# Changing a minibinder against molybdopterin synthase

The target is the molybdopterin synthase catalytic subunit from Planctomycetaceae.

Target sequence: MKKTSHQKFESDETGSLRIELTESPIDHSELLNSVQDHSCGASVLFLGTVREFTNGKQTDSLTYEAYHEMAISEIHKLIEQARQQWNVKHIGIIHRLGPLALGETAVAIAVSSPHRADSFAAAQFLMDEIKKSVPIWKQEHWSDGTTEWVHPSQT

Starting binder sequence: LDYFERQLQLHVEYFEEKKRKREEEGEKGEDEEEQEKKEKEAEKEIQKAKKLLERLQRQEEETGEAPSSAERQELYAALRQLAAAQQRMLQ

Predicted starting complex, target first:
């Protein structure tokens, strides 16, 4: 069985970006370490994890599906938007695809910046916009055995 | 329905961007006839998704009721079919 992973990495003296869509478990510690920089006094790690209850229903598991090339392209545009709005240096985003169990990490976002306010703002902006516009779709597998594709912004 | 409208708009923009970029770079590994067929297939899926969304938007406006769970699943299916067609076009 071949695991599918799609990624984009860019780096220069002004900073770096990393985007990964993977069926493998997310190594969020590695992601956080990858955005460290001596010029940055702040970094933020955001983790979105699979919750037991969503909209009052009990979740058994989730499956994420994505249009990989478009998802990476749209996330890249969002990262560029974030860098235009805030003074952030390194941004890494990993989104898990395929089946996930309760408590597993579905998305990790790491941002570093000279000062903390920019990292918090960029991380929030990125997660909010990814939910709104990026073609990553969530299928709920409810405990009653039914399944449903749901809007990613539904918690 | 706003989520689906946004998604469809982004898919259309992405389709047009990739079509334009491929035409600028010329052909690599595939003849023009086969590529044109794939692009027509993607355009067909775009039109199907647009019609479905417009029908459900009109229905919501006229009835005051949000789309049913089954109708929302129909929209997800249309978006996924469009994405599959676009992936074939880019291969």
């Amino acid at each position: 069985m071949k695991k599918t992973s799609h990624q984009k990495f860019e780096s220069d003296e002004t900073g770096s970006l990393r985007i990964e869509l993977t069926e493998s478990p997310i190594d969020h510690s590695e992601l956080l370490n990858s955005v460290q920089d001596h010029s940055c006094g702040a970094s933020v790690l955001f983790l979105g994890t699979v919750r037991e209850f969503t909209n009052g229903k009990q979740t058994d598991s989730l499956t994420y599906e994505a249009y990989h090339e478009m998802a990476i392209s749209e996330i890249h545009k969002l990262i560029e938007q974030a860098r235009q709005q805030w003074n952030v240096k390194h941004i890494g985003i990993i989104h898990r695809l395929g089946p996930l169990a309760l408590g597993e990490t579905a998305v990790a976002i790491a941002v570093s910046s000279p000062h903390r306010a920019d990292s918090f703002a960029a991380a929030q902006f990125l997660m909010d916009e990814i939910k709104k516009s990026v073609p990553i779709w969530k299928q709920e597998h409810w405990s009653d055995g039914t399944t449903e594709w749901v809007h990613p912004s539904q918690t | 329905l706003d989520y689906f409208e946004r998604q469809l708009q982004l898919h259309v923009e992405y389709f047009e961007e990739k079509k334009r970029k491929r035409e600028e770079e010329g052909e690599k590994g595939e003849d023009e006839e086969e590529q044109e067929k794939k692009e027509k297939e993607a355009e067909k899926e775009i039109q199907k998704a647009k019609k479905l969304l417009e029908r459900l938007q009109r229905q919501e406006e006229e009835t005051g009721e949000a789309p049913s769970s089954a109708e929302r699943q129909e929209l997800y299916a249309a978006l996924r079919q469009l994405a599959a067609a676009q992936q074939r076009m880019l291969q």

All structures and effects on binding described here are computed predictions, and none has been tested experimentally.

1. The first mutant changes tyrosine 14 to phenylalanine in the binder's first helix, where the tyrosine rests against target Tyr67 and Met70. The change appears beneficial to binding, and this mutant becomes the parent sequence. The new ring keeps both contacts and adds target Glu69 and Ser73, suggesting that it fits better without the hydroxyl. Elsewhere, binder Arg72 loses its salt bridge to target Glu148.

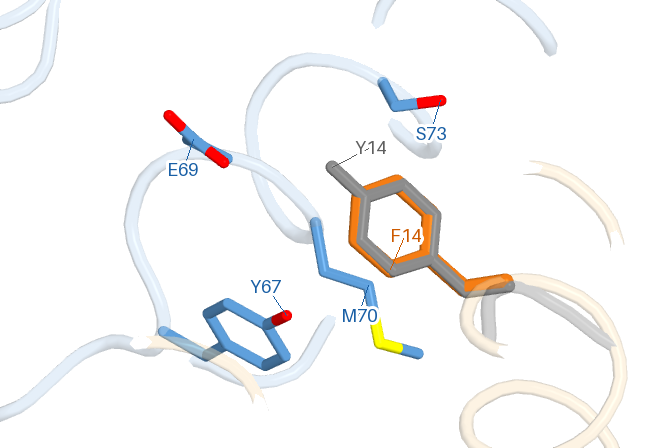
Tyrosine 14 (gray) to phenylalanine (orange), with target Tyr67, Glu69, Met70 and Ser73 in blue. These views use one predicted model apiece and draw its polar contacts as dashes; the text follows the consensus of the predictions, so the two can differ.

2. Next come arginine 6 to phenylalanine in the first helix and leucine 79 to lysine in the third. The arginine grazes target Lys132 and Ser133, and the leucine grazes target Trp137. The pair is likely a major setback. No reliable bound structure emerges, so contacts cannot show which change is responsible.

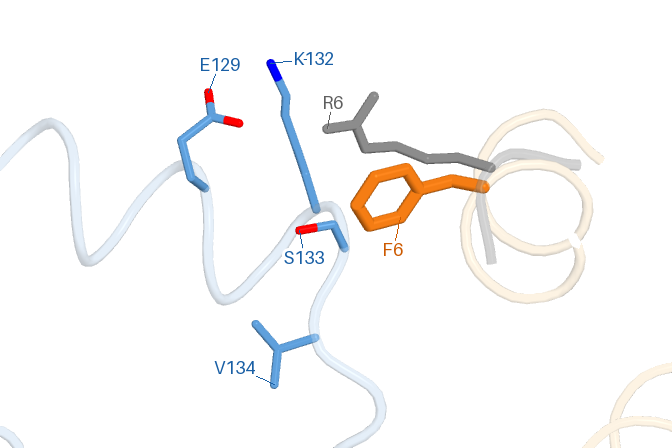
Arginine 6 to phenylalanine, overlaid on the parent's pose near target Glu129, Lys132, Ser133 and Val134.

3. This mutant changes tyrosine 76 to isoleucine and arginine 80 to tyrosine in the third helix. Both original residues lie against target Trp137 and Trp149. The tyrosine also hydrogen-bonds to the target backbone at Val150 and His151, while the arginine forms a salt bridge with target Glu65. Adding these changes should make binding much weaker. The binder's placement becomes uncertain, plausibly because isoleucine lacks the ring and hydroxyl, and tyrosine lacks arginine's charge.

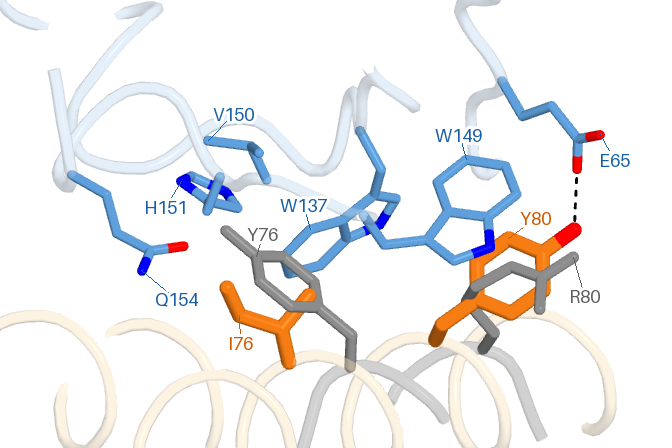
Tyrosine 76 to isoleucine and arginine 80 to tyrosine, with target Glu65, Trp137, Trp149 and His151.

4. Phenylalanine 14 to tyrosine restores the hydroxyl beside target Tyr67 and Met70. With it comes glutamine 73 to aspartate, at a third-helix position that touches target Glu148 and Trp149. The variant is predicted to reduce affinity. Binder Tyr14 loses target Glu69 and Ser73, and binder Asp73 keeps only a hydrogen bond to the target's Trp149 backbone. Poorer packing at either site could contribute.

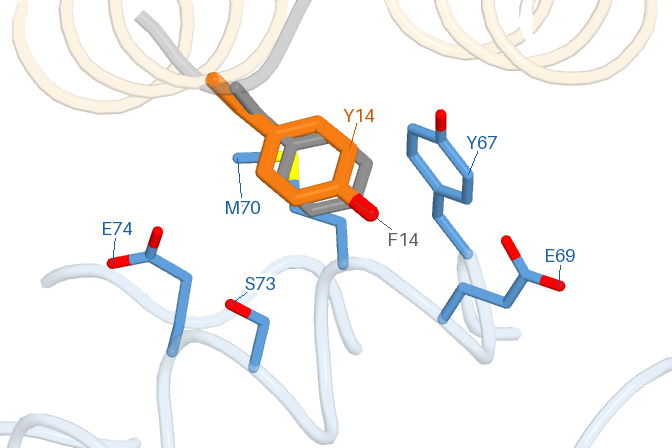
Phenylalanine 14 to tyrosine, with target Tyr67, Glu69, Met70, Ser73 and Glu74.

5. Tyrosine 76 to asparagine replaces the ring beside target Trp137 and Trp149, while glutamine 86 to alanine trims a third-helix side chain touching target Tyr67. Per the model, the pair probably impairs recognition of the target. The complex is too uncertain to inspect, though asparagine may be too small to cover the tryptophans.

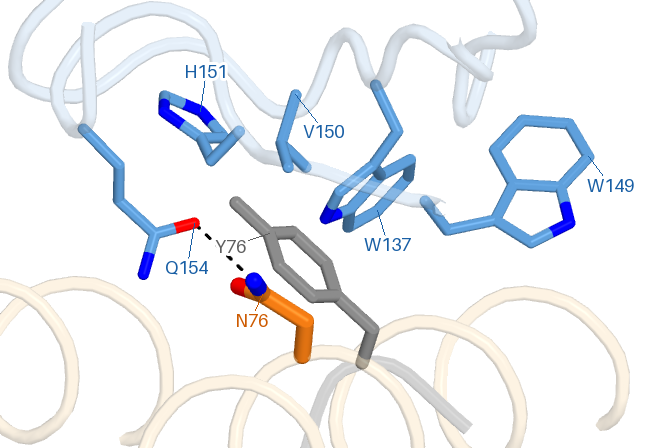
Tyrosine 76 to asparagine, with target Trp137, Trp149, Val150 and His151.

6. Two first-helix changes come together: phenylalanine 4 to serine and phenylalanine 14 to arginine. The former ring has no lasting target contact, while the latter sits among target Tyr67, Glu69, Met70 and Ser73. The combination appears highly detrimental to binding and yields no dependable pose. Losing the interface ring is the likelier cause, though the changes are not tested separately.

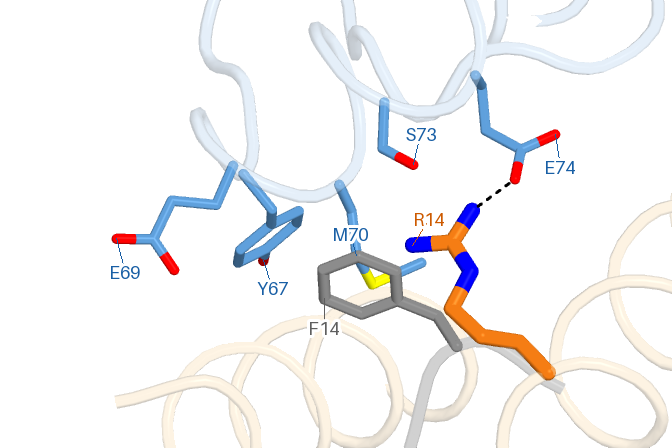
Phenylalanine 14 to arginine, with target Tyr67, Glu69, Met70, Ser73 and Glu74.

7. Leucine 10 to alanine shortens a first-helix residue resting on target Ser133, and leucine 79 to methionine alters the light contact with target Trp137. Together they are likely a large setback. The model cannot settle on a placement. Both leucines may supply a useful shape, but there are no trustworthy contacts to confirm that.

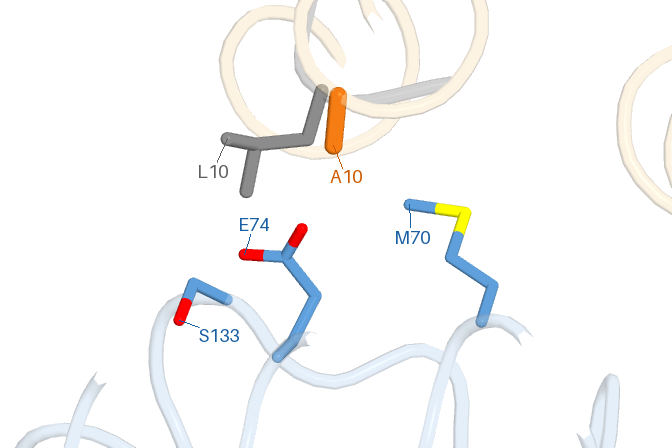
Leucine 10 to alanine, overlaid on the parent's pose near target Met70, Glu74 and Ser133.

8. Leucine 79 to aspartate is made alone, at the position that only brushes target Trp137. Adding it to the binder should make binding far weaker. No convincing complex forms in the model. A charge may be costly beside the tryptophan, or aspartate, a poor helix former, may unsettle the binder itself. Even a marginal contact position can be sensitive.

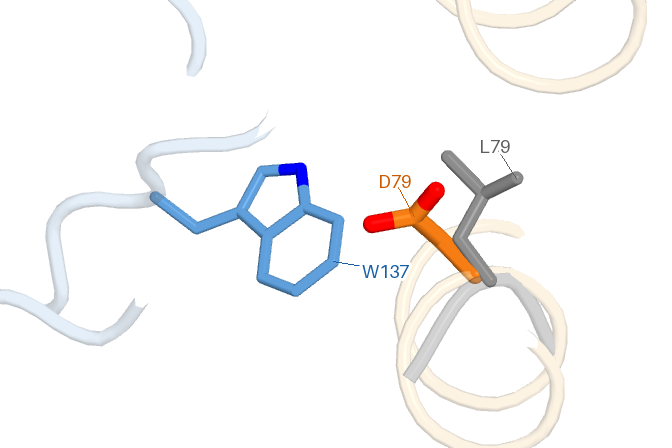
Leucine 79 to aspartate, overlaid on the parent's pose beside target Trp137.

9. This mutant combines histidine 11 to methionine in the first helix with arginine 72 to valine in the third. The histidine touches target Tyr67, Met70 and Trp137, while the arginine hardly reaches target Glu148. The variant is predicted to enhance affinity greatly and becomes the parent sequence. Binder Met11 lies against target Tyr67 and Met70, and Val72 makes no stable contact. New hydrogen bonds join binder Tyr3 to target Trp137, binder Gln86 to target Tyr67, and binder Gln87 to the target's His68 backbone. Flexible, nonpolar methionine may suit this hydrophobic patch better than histidine, although valine could share the credit.

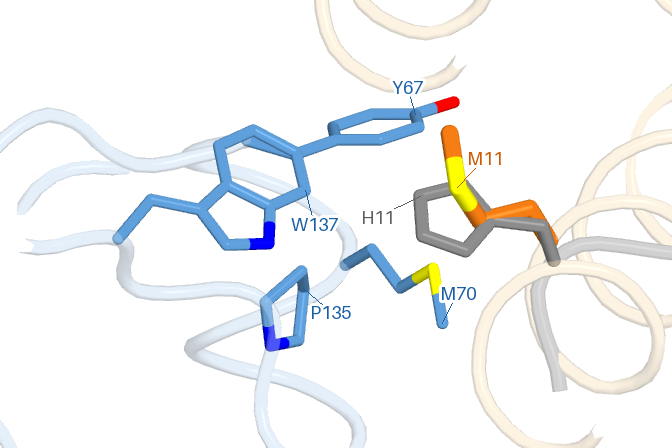
Histidine 11 to methionine, with target Tyr67, Met70, Pro135 and Trp137.

10. Glutamine 86 to glycine and glutamine 87 to glutamate alter the third-helix residues that now bond to target Tyr67 and the His68 backbone. Per the model, the pair probably enhances recognition of the target, and it joins the parent sequence. Binder Gly86 gives up its hydrogen bond, but Glu87 keeps the backbone bond and adds one to the side chain of target His68. Binder Leu79 also settles against target Trp137. Pairing a carboxylate with histidine may outweigh what glycine loses.

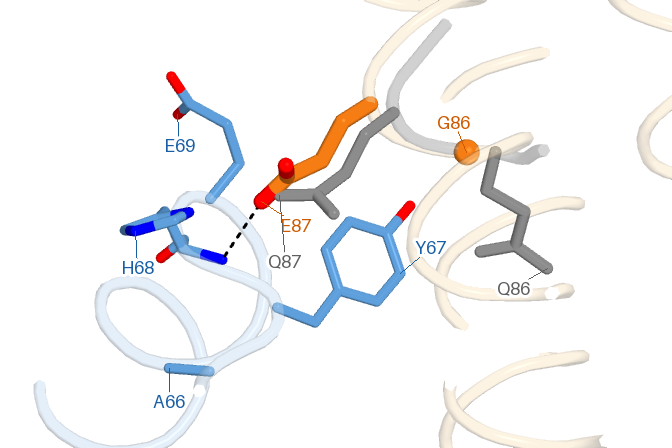
Glutamine 86 to glycine and glutamine 87 to glutamate, with target Ala66, Tyr67, His68 and Glu69.

11. Phenylalanine 14 to tyrosine and glutamine 73 to aspartate return on the updated parent. The ring still meets the target patch around Met70, and the glutamine still meets target Glu148 and Trp149. The pair is likely a major setback. Binder Tyr14 loses target Ser73, and binder Asp73 loses target Glu148. These modest losses again suggest a poorer fit, but do not fully explain the size of the effect.

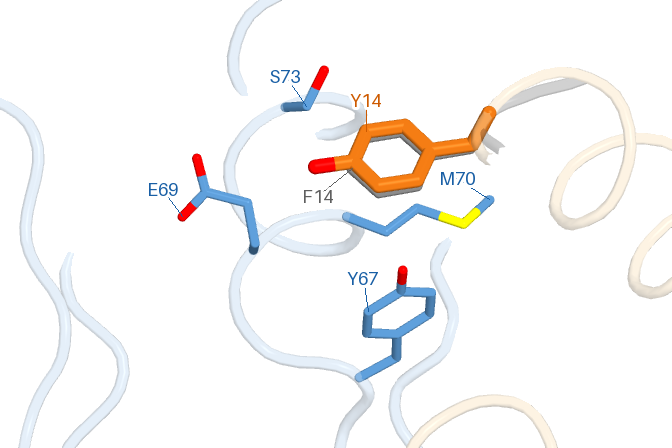
Phenylalanine 14 to tyrosine, with target Tyr67, Glu69, Met70 and Ser73.

12. Methionine 11 to tyrosine and phenylalanine 14 to valine change neighbors one helical turn apart, both touching target Tyr67 and Met70. Adding them should make binding much weaker. Binder Tyr11 retains only target Tyr67, and binder Val14 only target Met70, while binder Leu10 shifts off target Ser133. Moving the aromatic bulk along the helix apparently fails to reproduce the fit.

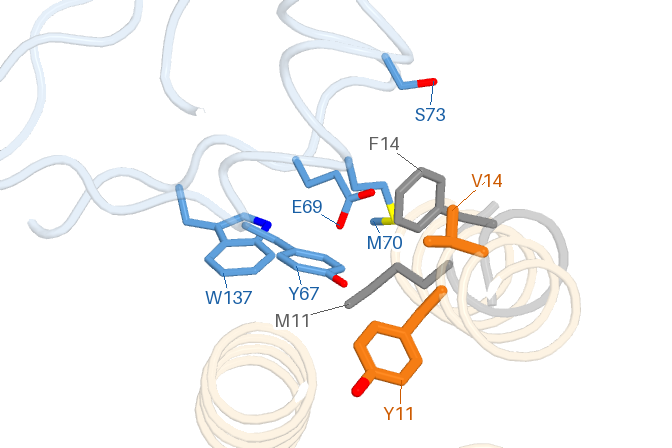
Methionine 11 to tyrosine and phenylalanine 14 to valine, with target Tyr67, Met70, Ser73 and Trp137.

13. The same residues over target Tyr67 and Met70 now change differently: methionine 11 to leucine and phenylalanine 14 to aspartate. This variant is expected to reduce affinity sharply. Binder Leu11 reaches only target Tyr67. Binder Asp14 hydrogen-bonds to that tyrosine but loses target Glu69 and Ser73. The new bond probably cannot repay the lost packing and a negative charge near Glu69.

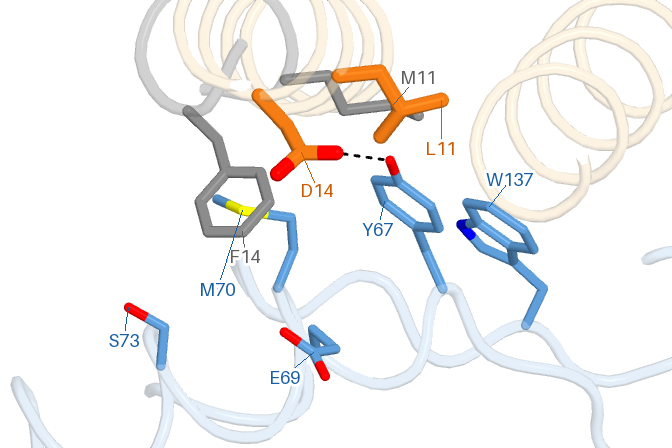
Methionine 11 to leucine and phenylalanine 14 to aspartate, with target Tyr67, Glu69, Met70 and Trp137.

14. Tyrosine 76 to threonine replaces the ring that spans target Trp137, Trp149 and Val150. Per the model, this probably impairs recognition severely. Threonine touches target Trp149 and hydrogen-bonds to His151, but misses Trp137 and Val150. Binder Tyr3 and Leu79 also lose interactions with target Trp137, suggesting that the large ring supports the surrounding interface.

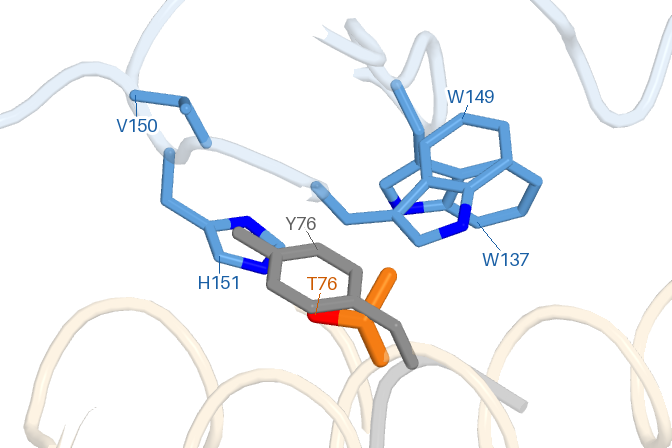
Tyrosine 76 to threonine, with target Trp137, Trp149, Val150 and His151.

15. Lysine 21 to glutamate reverses a first-helix charge that has no persistent target contact. The change appears inconsequential for binding, and the parent sequence stays as it is. Glutamate makes no lasting contact either, which probably explains the indifference.

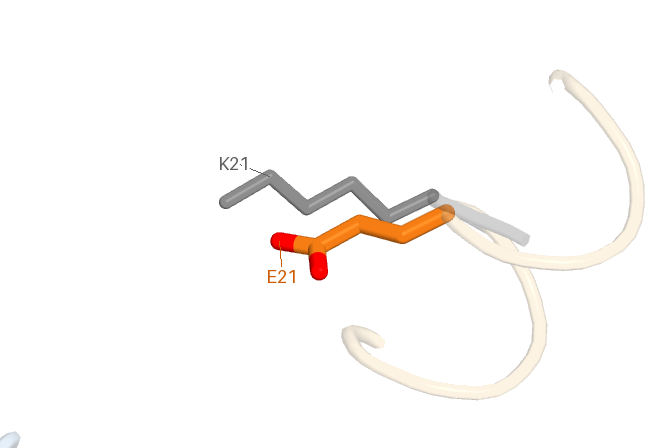
Lysine 21 to glutamate, with no target residue close enough to draw.

The best design overall is mutant 10, which has a confidently modeled interface and is predicted to bind far better than the start. It carries histidine 11 to methionine, tyrosine 14 to phenylalanine, arginine 72 to valine, glutamine 86 to glycine and glutamine 87 to glutamate.

Final binder sequence: LDYFERQLQLMVEFFEEKKRKREEEGEKGEDEEEQEKKEKEAEKEIQKAKKLLERLQRQEEETGEAPSSAEVQELYAALRQLAAAGERMLQ

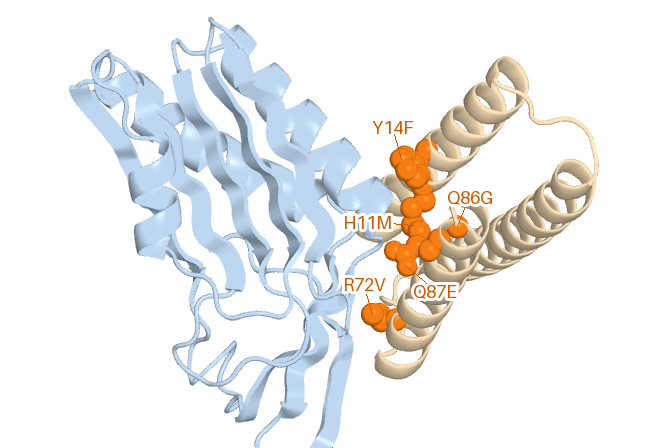
The final complex, with the target pale blue, the binder pale orange and the changed side chains as orange spheres.

The predictions favor a binder that covers two hydrophobic target patches. Around target Tyr67 and Met70, they prefer phenylalanine at binder position 14, alongside a flexible, nonpolar methionine at 11. Around target Trp137 and Trp149, they prefer the large ring of tyrosine at binder position 76 and a nonpolar leucine at 79.

Polar contacts frame these patches: binder Arg80 pairs with target Glu65, binder Glu87 with target His68, and binder Gln73 with the target's Trp149 backbone. These positions, like binder Leu10 and Met11, are changed only in pairs, so their individual importance is less certain. Binder Tyr3 and Gln7, never varied, add hydrogen bonds to target Trp137 and the Ser133 backbone, respectively.

The predictions argue against shrinking binder position 76, putting a charge at 79 or adding a hydroxyl to the ring at 14. Every combination that removes that ring also fares badly.